Side-chain replacements in a minibinder against a GreA/GreB family elongation factor

The target is a GreA/GreB family elongation factor from Propionivibrio, or possibly one domain of it. The site consists mostly of loops, with small contributions from strands and a helix, and the binder is a helical protein of 94 residues.

Target sequence: MQRMVPNKLLTCVSALDKSRLEALIEREFADRALSSSAIKVLHRLRTADLVVQPDDVPRDLVTMNSTVRLVDPIGCEEWELTLVYPEEHDPEENCWSILSTVGAEVFGHRIYQPTRAKRPDSESASWVVADIPFQPEARNWMTM

Starting binder sequence: MSEKDKKIIREAYEAFLETMEEAEERDLSLEELVELFKEKLSEKGSIDEIIEYFKRRAKDLSYDEGARQYLIQFFQAILEEEEEEEEEEEEEGN

Predicted starting complex, target first:
């Protein structure tokens, strides 16, 4: 079944992102209940079908620090955003924290997959990952 | 885009999202994921119409329909893989 395996339905996360995000969430919620976004992220990390090393990350996977281009197939809109850690959260620059609603909804999606992300200034609720102009793993960043 | 096309796209979009959300609660094989997706599509009503829409659009990849192309390519990949599995001798019955 080698040429027949459809990566499109299998969920994937890098081992590095999993480790860092679990540590982040443990730290941020040590003294309080998990937010809905944190719960969603942990679920994706825990239930991923594949946990891979950074070198083995598929090029079409939304990872931490990726820049993602979303499109709305119904409203014909585009939205470019960067998925960041909380200290870099800046919606005006389209840098969305992994713990924000937007960030939690795009993390771990693949190119062409629908998301539940919602752009604050749009009526659209049908955002699909169209492209990943920057993925740290594809660029072989030293700090990854 | 016609209102009928918009409805088909919304139904497919939502069926996929519901499938992946349910899959997070279950340990499903790939075959079970495909069957769950078909079940979610049938809950939206016109599963045959949805499948025929995406199969027809997938065969015309030379025409760029902007944002719709992304969903078409996604569903084409799912449908082509299922057909290829049915043709191979090593279907596991799963």
């Amino acid at each position: 079944m080698q040429r027949m395996v459809p990566n499109k339905l299998l969920t994937c996360v890098s081992a590095l992102d999993k480790s860092r995000l679990e540590a982040l969430i443990e730290r941020e919620f040590a003294d309080r209940a998990l937010s809905s976004s944190a719960i969603k992220v942990l679920h994706r990390l825990r239930t991923a079908d594949l946990v891979v090393q950074p070198d083995d990350v598929p090029r079409d996977l939304v990872t931490m620090n990726s820049t993602v281009r979303l499109v709305d197939p119904i409203g014909c809109e585009e939205w470019e955003l960067t998925l960041v850690y909380p200290e870099e959260h800046d919606p005006e620059e389209n840098c969305w924290s992994i713990l924000s609603t937007v960030g939690a909804e795009v993390f771990g999606h693949r190119i062409y997959q629908p998301t539940r992300a919602k752009r604050p200034d749009s009526e659209s609720a049908s955002w699909v990952v169209a492209d990943i102009p920057f993925q740290p793993e594809a660029r072989n960043w030293m700090t990854m | 885009m016609s209102e009928k096309d918009k409805k088909i796209i919304r139904e497919a979009y939502e069926a996929f999202l519901e499938t992946m959300e349910e899959a997070e609660e279950r340990d499903l094989s790939l075959e079970e994921l495909v069957e769950l997706f078909k079940e979610k599509l049938s809950e939206k009503g016109s599963i045959d119409e949805i499948i025929e829409y995406f199969k027809r659009r997938a065969k015309d990849l030379s025409y760029d329909e902007g944002a719709r192309q992304y969903l078409i390519q996604f569903f084409q990949a799912i449908l082509e893989e299922e057909e290829e599995e049915e043709e191979e001798e090593e279907e596991e019955g799963n």

All structures and changes in binding described here are computational predictions, and none comes from an experiment.

Initially, the binder's first helix lies against target Ile74 and the loop from Gln113 to Arg116, forming salt bridges with target Arg116 and Arg44. Its second helix meets target Pro6 and Leu9, and its fourth reaches target Pro73, Tyr112 and Arg3. Each trial makes several replacements in the template, the best binder so far, so explanations involving any single replacement are inferences.

Trial 1 puts glutamate in place of Tyr70 and aspartate in place of Glu84, and the modelled interface deteriorates. In the template, Tyr70 rests against target Tyr112 and Glu84 pairs with target Arg3, whereas the variant cannot be placed reliably. Trading a ring for a charge may remove useful packing, and the shorter acid may not reach the arginine.

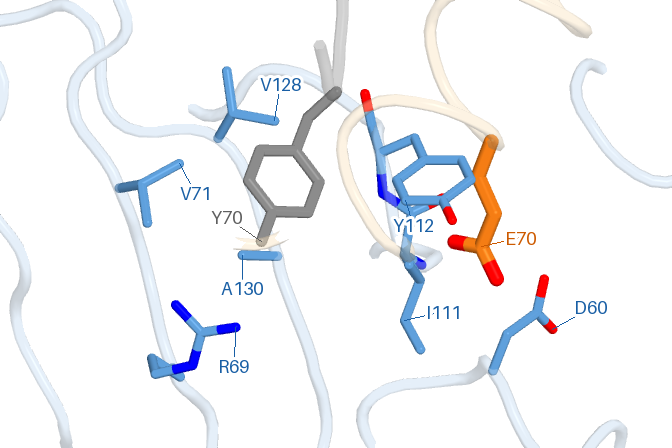
Glutamate (orange) in place of Tyr70 (gray), laid onto the earlier pose, with target residues including Val71, Tyr112 and Val128 in blue. These views use one predicted model apiece and draw its polar contacts as dashes; a bond that most other predictions lack is treated as absent in the text.

Trial 2, with threonine in place of Glu25, aspartate in place of Glu88 and arginine in place of Glu90, performs about as well as the template in silico and is not retained. Position 25 only grazes target His43 with either side chain. The other two make no lasting target contact, which probably explains why even a charge reversal is tolerated.

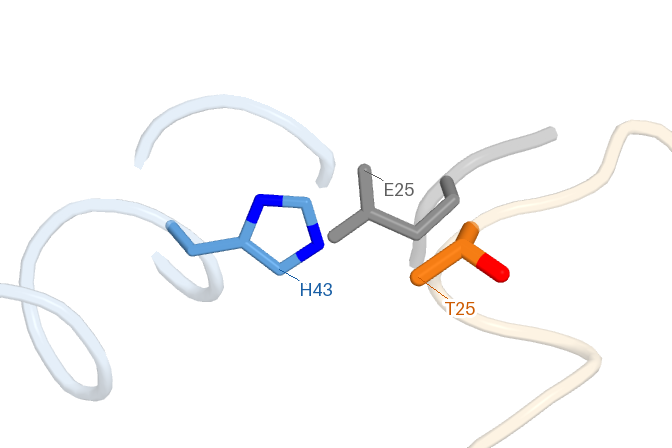
Threonine in place of Glu25, with target His43.

In trial 3, alanine in place of Leu33 and glutamine in place of Arg68 are predicted to destabilize the complex. Leu33 had lain against target Leu9, while Arg68 had brushed target Pro73. The variant's position is uncertain, so the cost of shrinking the leucine cannot be separated from that of changing the arginine.

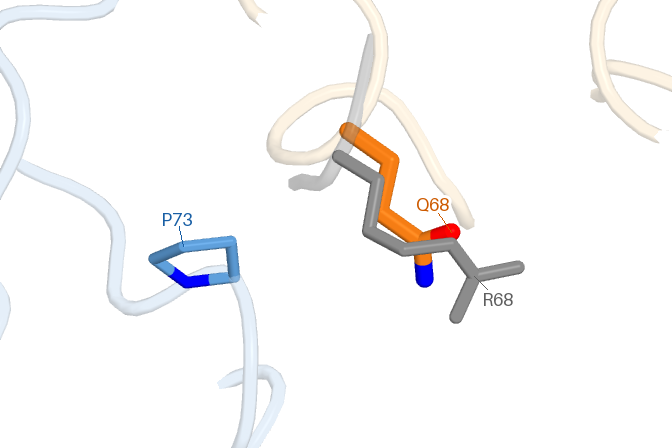
Glutamine in place of Arg68, with target Pro73.

Trial 4 combines lysine in place of Glu24 with valine in place of Glu84 and underperforms in silico. The glutamates had formed salt bridges with target Arg44 and Arg3, respectively. No dependable binding arrangement emerges, plausibly because lysine repels the first arginine and valine cannot pair with the second.

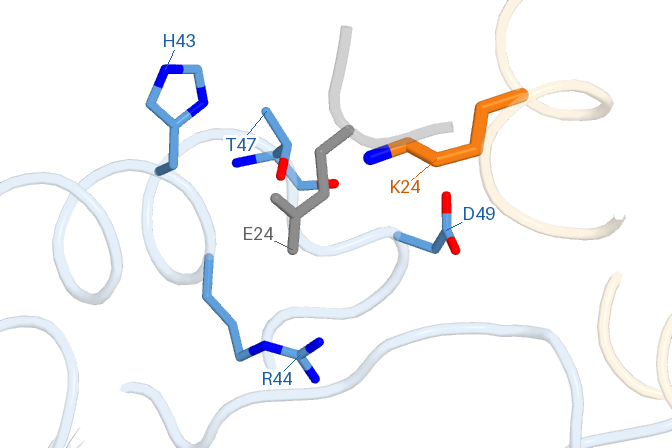
Lysine in place of Glu24, laid onto the earlier pose, with target His43, Arg44, Thr47 and Asp49.

With arginine in place of Glu24 and phenylalanine in place of Glu84, trial 5 is also predicted to destabilize the complex. The same two acids are removed, and the pose is again unresolved. Larger side chains do not appear to compensate for the missing negative charges.

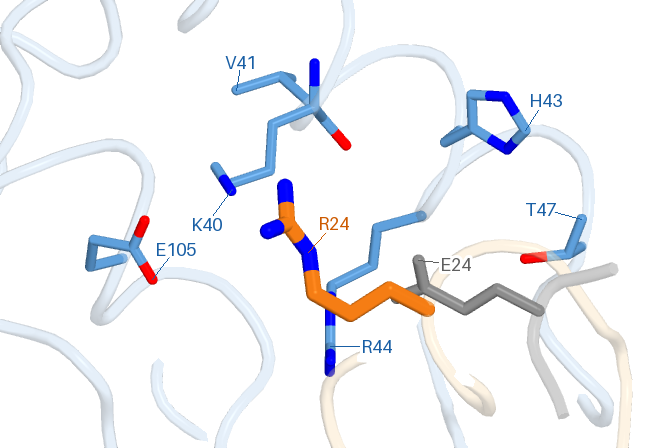
Arginine in place of Glu24, laid onto the earlier pose, with target residues including Lys40, His43 and Arg44.

Trial 6 has arginine in place of Lys6 and leucine in place of Glu84, and the modelled interface deteriorates. Lys6 had contacted target Ile74, and the variant has no reliable placement. Arginine preserves the charge, so losing the bridge to target Arg3 is a plausible cause, although Glu84 has never been changed alone.

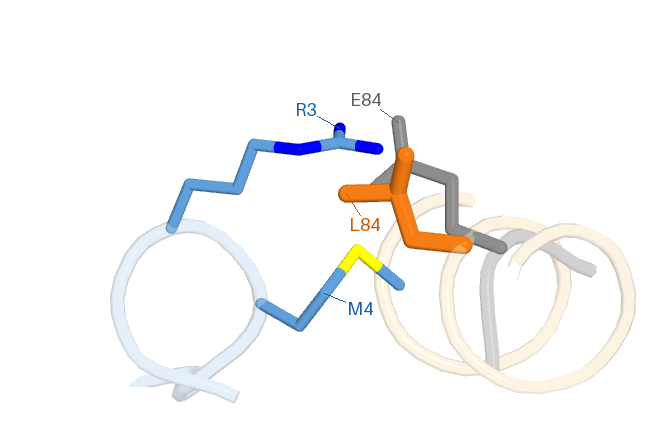
Leucine in place of Glu84, laid onto the earlier pose, with target Arg3 and Met4.

In trial 7, asparagine in place of Glu65 and phenylalanine in place of Arg68 are predicted to stabilize the complex, and this variant becomes the template. The binder shifts, and Phe68, in the fourth helix, settles against target Pro73, which arginine had only skimmed. Aromatic faces suit proline rings, making this the likelier source of the gain. Loop position 65 has no persistent target contact before or after.

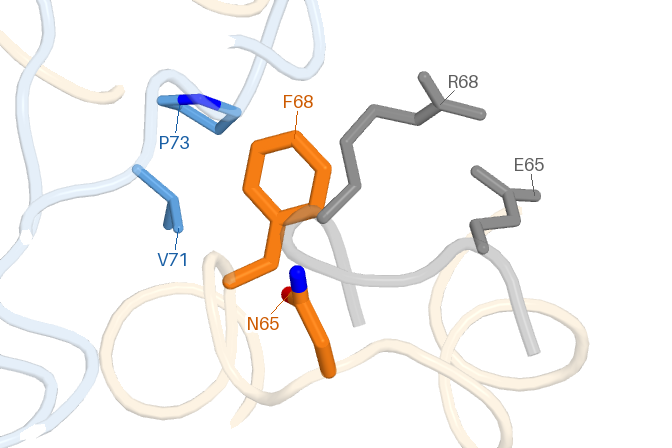
Phenylalanine in place of Arg68 and asparagine in place of Glu65, with the old binder laid onto the new pose beside target Val71 and Pro73.

Trial 8, carrying tryptophan in place of Tyr13 and isoleucine in place of Gln69, underperforms in silico. Tryptophan keeps the tyrosine's contacts with target Pro114, Ser126 and Val128 but misses Pro73, and binder Met20 parts from target Leu9. Isoleucine meets target Tyr112 as glutamine did. The larger ring may fit less well between the two prolines.

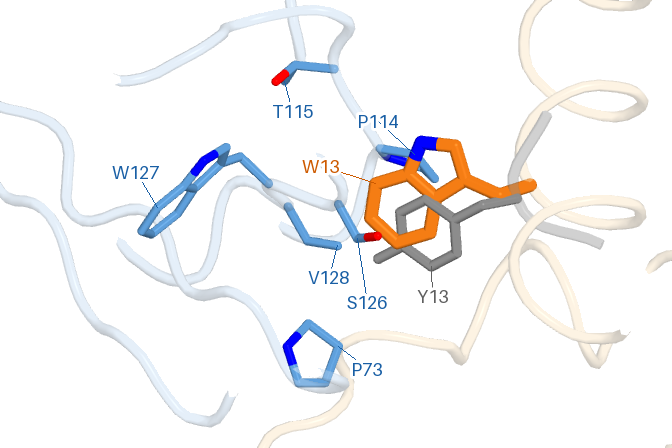
Tryptophan in place of Tyr13, with target residues including Pro73, Pro114, Ser126 and Val128.

Trial 9 introduces aspartate in place of Glu25 and methionine in place of Phe68, and the modelled interface deteriorates. In this template Glu25 touches and hydrogen-bonds to target His43, while Phe68 covers target Pro73. The variant's pose is uncertain, but a shorter acid and the loss of the ring could each contribute.

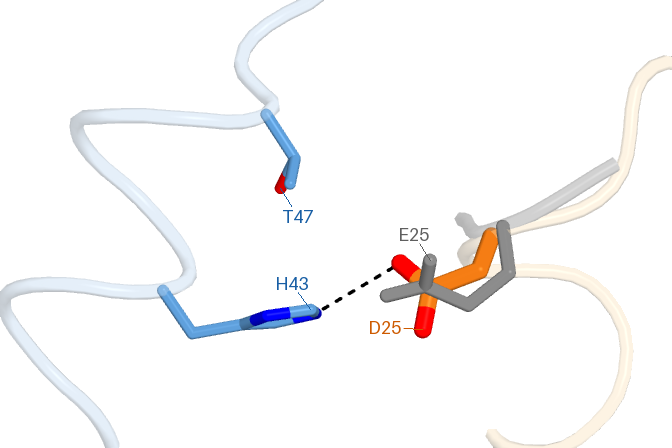
Aspartate in place of Glu25, with target His43 and Thr47.

Trial 10 brings glutamine in place of Glu11, aspartate in place of Glu18 and methionine in place of Phe74. The modelled interface improves, and all three are carried forward. Asp18 forms a salt bridge with target Arg116, which the longer glutamate had scarcely reached, suggesting that geometry matters alongside charge. Binder positions 11 and 74 remain without steady target contacts. Binder Leu33 gains target Val5, while binder Glu14 loses its bridge to Arg116 and binder Gln69 loses its packing with target Tyr112.

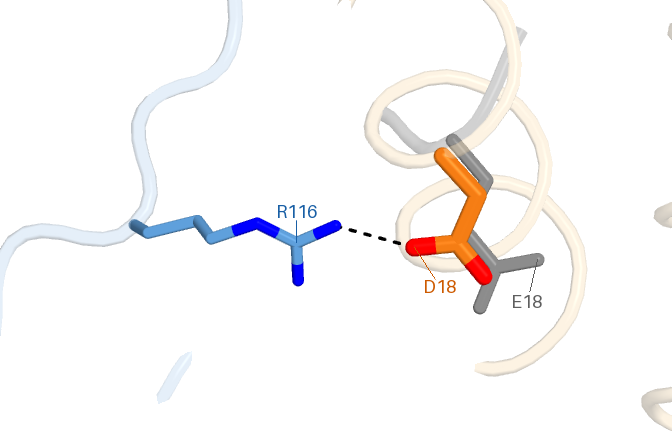
Aspartate in place of Glu18, with target Arg116.

In trial 11, aspartate in place of Glu24, lysine in place of Glu25 and glycine in place of Gln69 are predicted to destabilize the complex severely. Glu24 had bonded to target His43 and Arg44, Glu25 had leaned on His43, and Gln69 had grazed target Lys8 and Tyr112. The variant cannot be positioned with confidence. Shortening one acid and reversing its neighbour's charge may spoil the match to this basic patch, and glycine may loosen the fourth helix.

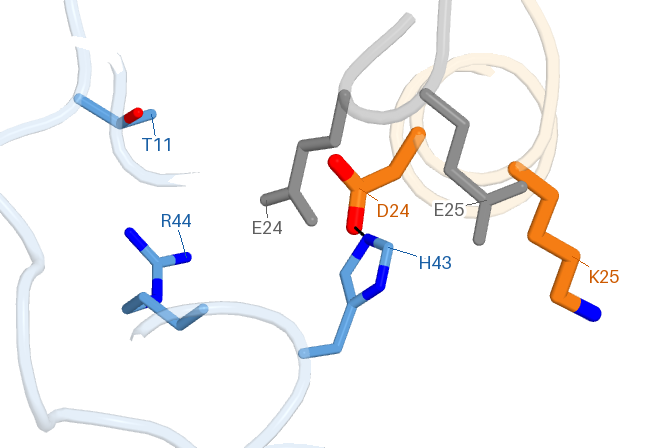
Aspartate in place of Glu24 and lysine in place of Glu25, with target Thr11, His43 and Arg44.

Trial 12, with tyrosine in place of Asp18 and isoleucine in place of Glu84, underperforms by a wide margin in silico. Tyrosine still touches target Arg116 but cannot form a salt bridge. Position 84 has no stable target contact in either design, which points toward the loss of Asp18. The binder shifts, its Tyr70 leaving target Leu9 while its Gln69 and Gln73 gain target Tyr112 and Met4, respectively.

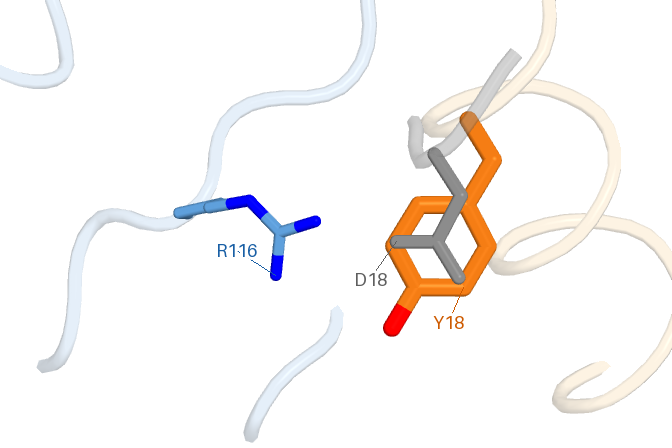
Tyrosine in place of Asp18, with target Arg116.

Trial 13 sets glutamine in place of Met20 and proline in place of Ala67. It outperforms the template in silico and replaces it. Methionine had made only slight contact with target Leu9, whereas Gln20 hydrogen-bonds to target Gln113 and the backbone of Pro114, so a polar amide seems to suit this loop. Pro67 keeps alanine's contact with target Pro73 but not Val128. Binder Tyr13 trades target Pro73 and Val128 for Ser126, binder Tyr70 gains target Pro114, and binder Leu33 leaves target Val5.

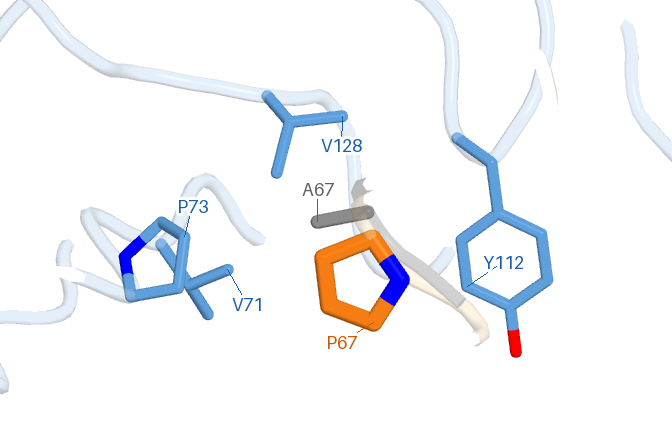
Proline in place of Ala67, with target Val71, Pro73, Tyr112 and Val128.

With tyrosine in place of Leu17 and glutamate in place of Gln69 in trial 14, the modelled interface deteriorates sharply. Leucine had spanned target Pro114, Thr115 and Arg116, but tyrosine retains only Arg116. Position 69 still meets target Tyr112. The bulkier ring may displace the first helix, since binder Gln20 loses its bond to target Gln113, binder Glu21 its packing with Arg116, and binder Glu24 its bridge to target Arg44. New contacts of binder Tyr13 and Leu30 do not compensate.

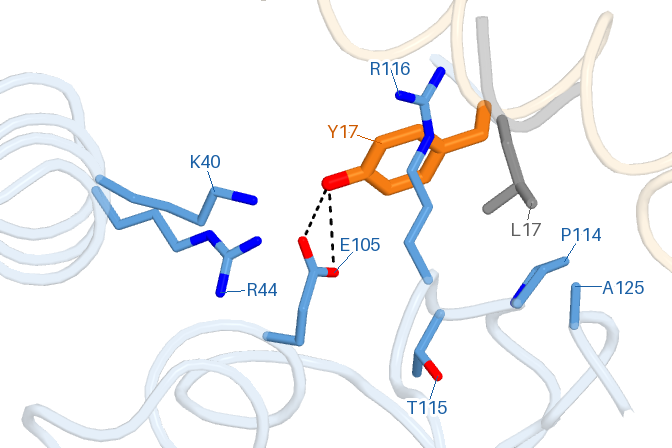
Tyrosine in place of Leu17, with target residues including Arg44, Pro114, Thr115 and Arg116.

In trial 15, lysine in place of Glu21 and arginine in place of Gln69 are predicted to destabilize the complex greatly. Glu21 had both lain against target Arg116 and paired with its charge, and Gln69 had contacted target Tyr112. No trustworthy pose remains, perhaps because the new positive charges are repelled by target Arg116 and Lys8.

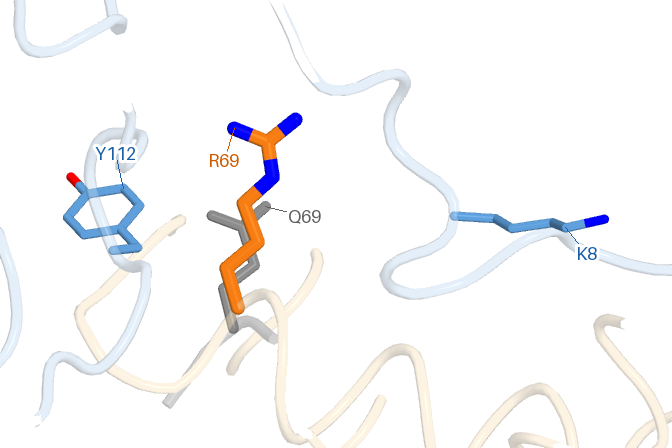
Arginine in place of Gln69, with target Lys8 and Tyr112.

Trial 16 pairs arginine in place of Glu21 with asparagine in place of Glu25 and heavily underperforms in silico. Its placement is likewise uncertain. Glu25 is only marginally in contact with target His43 here, and threonine was tolerated earlier, so reversing the charge facing target Arg116 is the more likely cause.

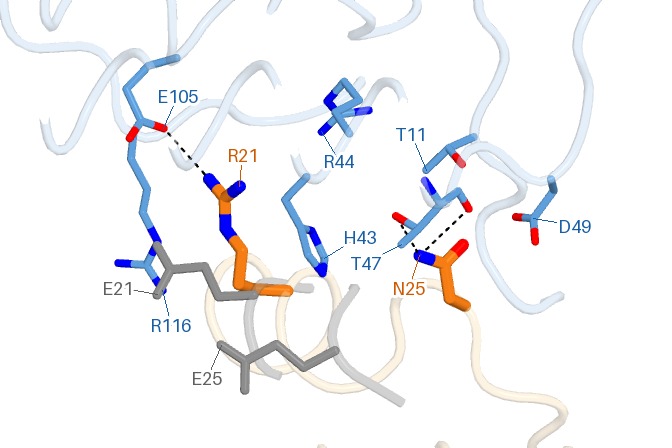
Arginine in place of Glu21 and asparagine in place of Glu25, with target residues including His43, Arg44 and Arg116.

Trial 17 uses methionine in place of Tyr13 and alanine in place of Leu33. The modelled interface improves, giving a new template. Methionine keeps target Pro114 but gives up Ser126, and alanine drops a faint contact with target Leu9. Binder Leu30 gains target Val5 and binder Pro67 gains target Val71. The replaced residues' contacts do not explain the improvement, though smaller side chains may let their neighbours settle. Ala33 also appeared in trial 3, so its effect may depend on context.

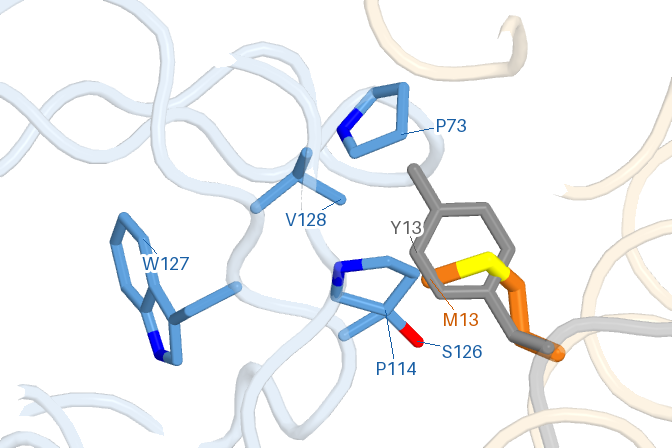
Methionine in place of Tyr13, with target residues including Pro73, Pro114 and Ser126.

Trial 18, with histidine in place of Leu17 and methionine in place of Phe68, is predicted to destabilize the complex markedly. Both retain their predecessors' contacts, and histidine adds a hydrogen bond to the backbone of target Thr115. However, binder Gln20 loses both its hydrogen bonds, and binder Glu14 loses the bridge to target Arg116 that it had regained. As in trial 14, a ring at position 17 seems to disturb neighbouring polar contacts, although losing Phe68 may contribute.

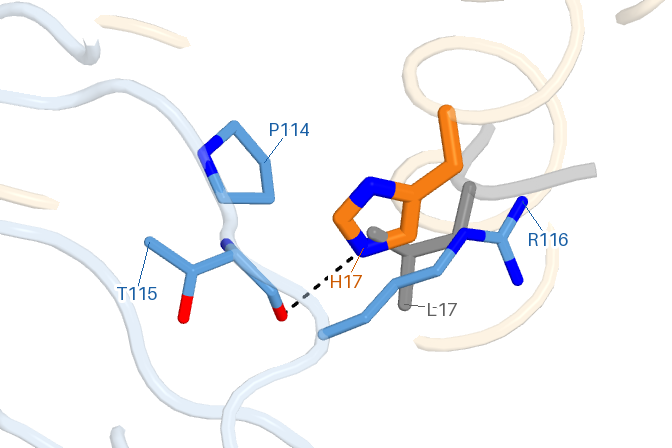
Histidine in place of Leu17, with target Pro114, Thr115 and Arg116.

In trial 19, phenylalanine in place of Met13 and lysine in place of Ile51 outperform the template in silico, and both are kept. Methionine had reached only target Pro114, while phenylalanine also engages Pro73, Ser126 and Val128. Position 51, in the third helix, makes no lasting target contact either way. The gain probably comes from a ring that fills this largely nonpolar patch without tyrosine's hydroxyl or tryptophan's bulk.

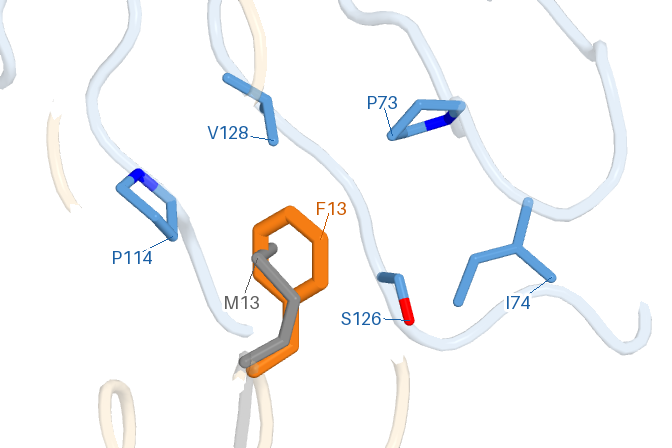
Phenylalanine in place of Met13, with target Pro73, Ile74, Pro114, Ser126 and Val128.

The trial 19 variant is the best overall, with a confidently modelled interface and predicted binding far better than that of the starting design. It carries Gln11, Phe13, Asp18, Gln20, Ala33, Lys51, Asn65, Pro67, Phe68 and Met74.

Final binder sequence: MSEKDKKIIRQAFEAFLDTQEEAEERDLSLEEAVELFKEKLSEKGSIDEIKEYFKRRAKDLSYDNGPFQYLIQMFQAILEEEEEEEEEEEEEGN

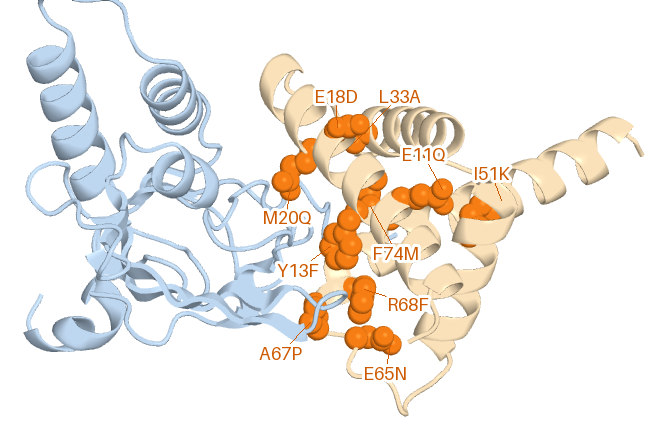
The final complex, with the target in pale blue, the binder in pale orange and side chains that differ from the start as orange spheres.

The predictions favor a nonpolar centre flanked by acids. On the binder's first helix, this means phenylalanine at 13 between target Pro73 and Pro114, leucine at 17 along target Pro114 to Arg116, and glutamine at 20 bonding to target Gln113 and the Pro114 backbone. Binder Glu14, Asp18 and Glu21 pair with target Arg116, and binder Glu24 with target Arg44, while binder Lys6, Ile9 and Arg10 cover target Ile74. On the fourth helix, the favored residues are Pro67 and Phe68 against target Pro73, with Gln69 and Tyr70 against target Tyr112.

Although no replacement was tested alone, the predictions argue against positive charge at binder positions 21 and 24, a shorter acid at 24, rings at 17 and tyrosine at 18. They also disfavor tryptophan at 13, giving up the rings at 68 and 70, and every alternative tried for Gln69.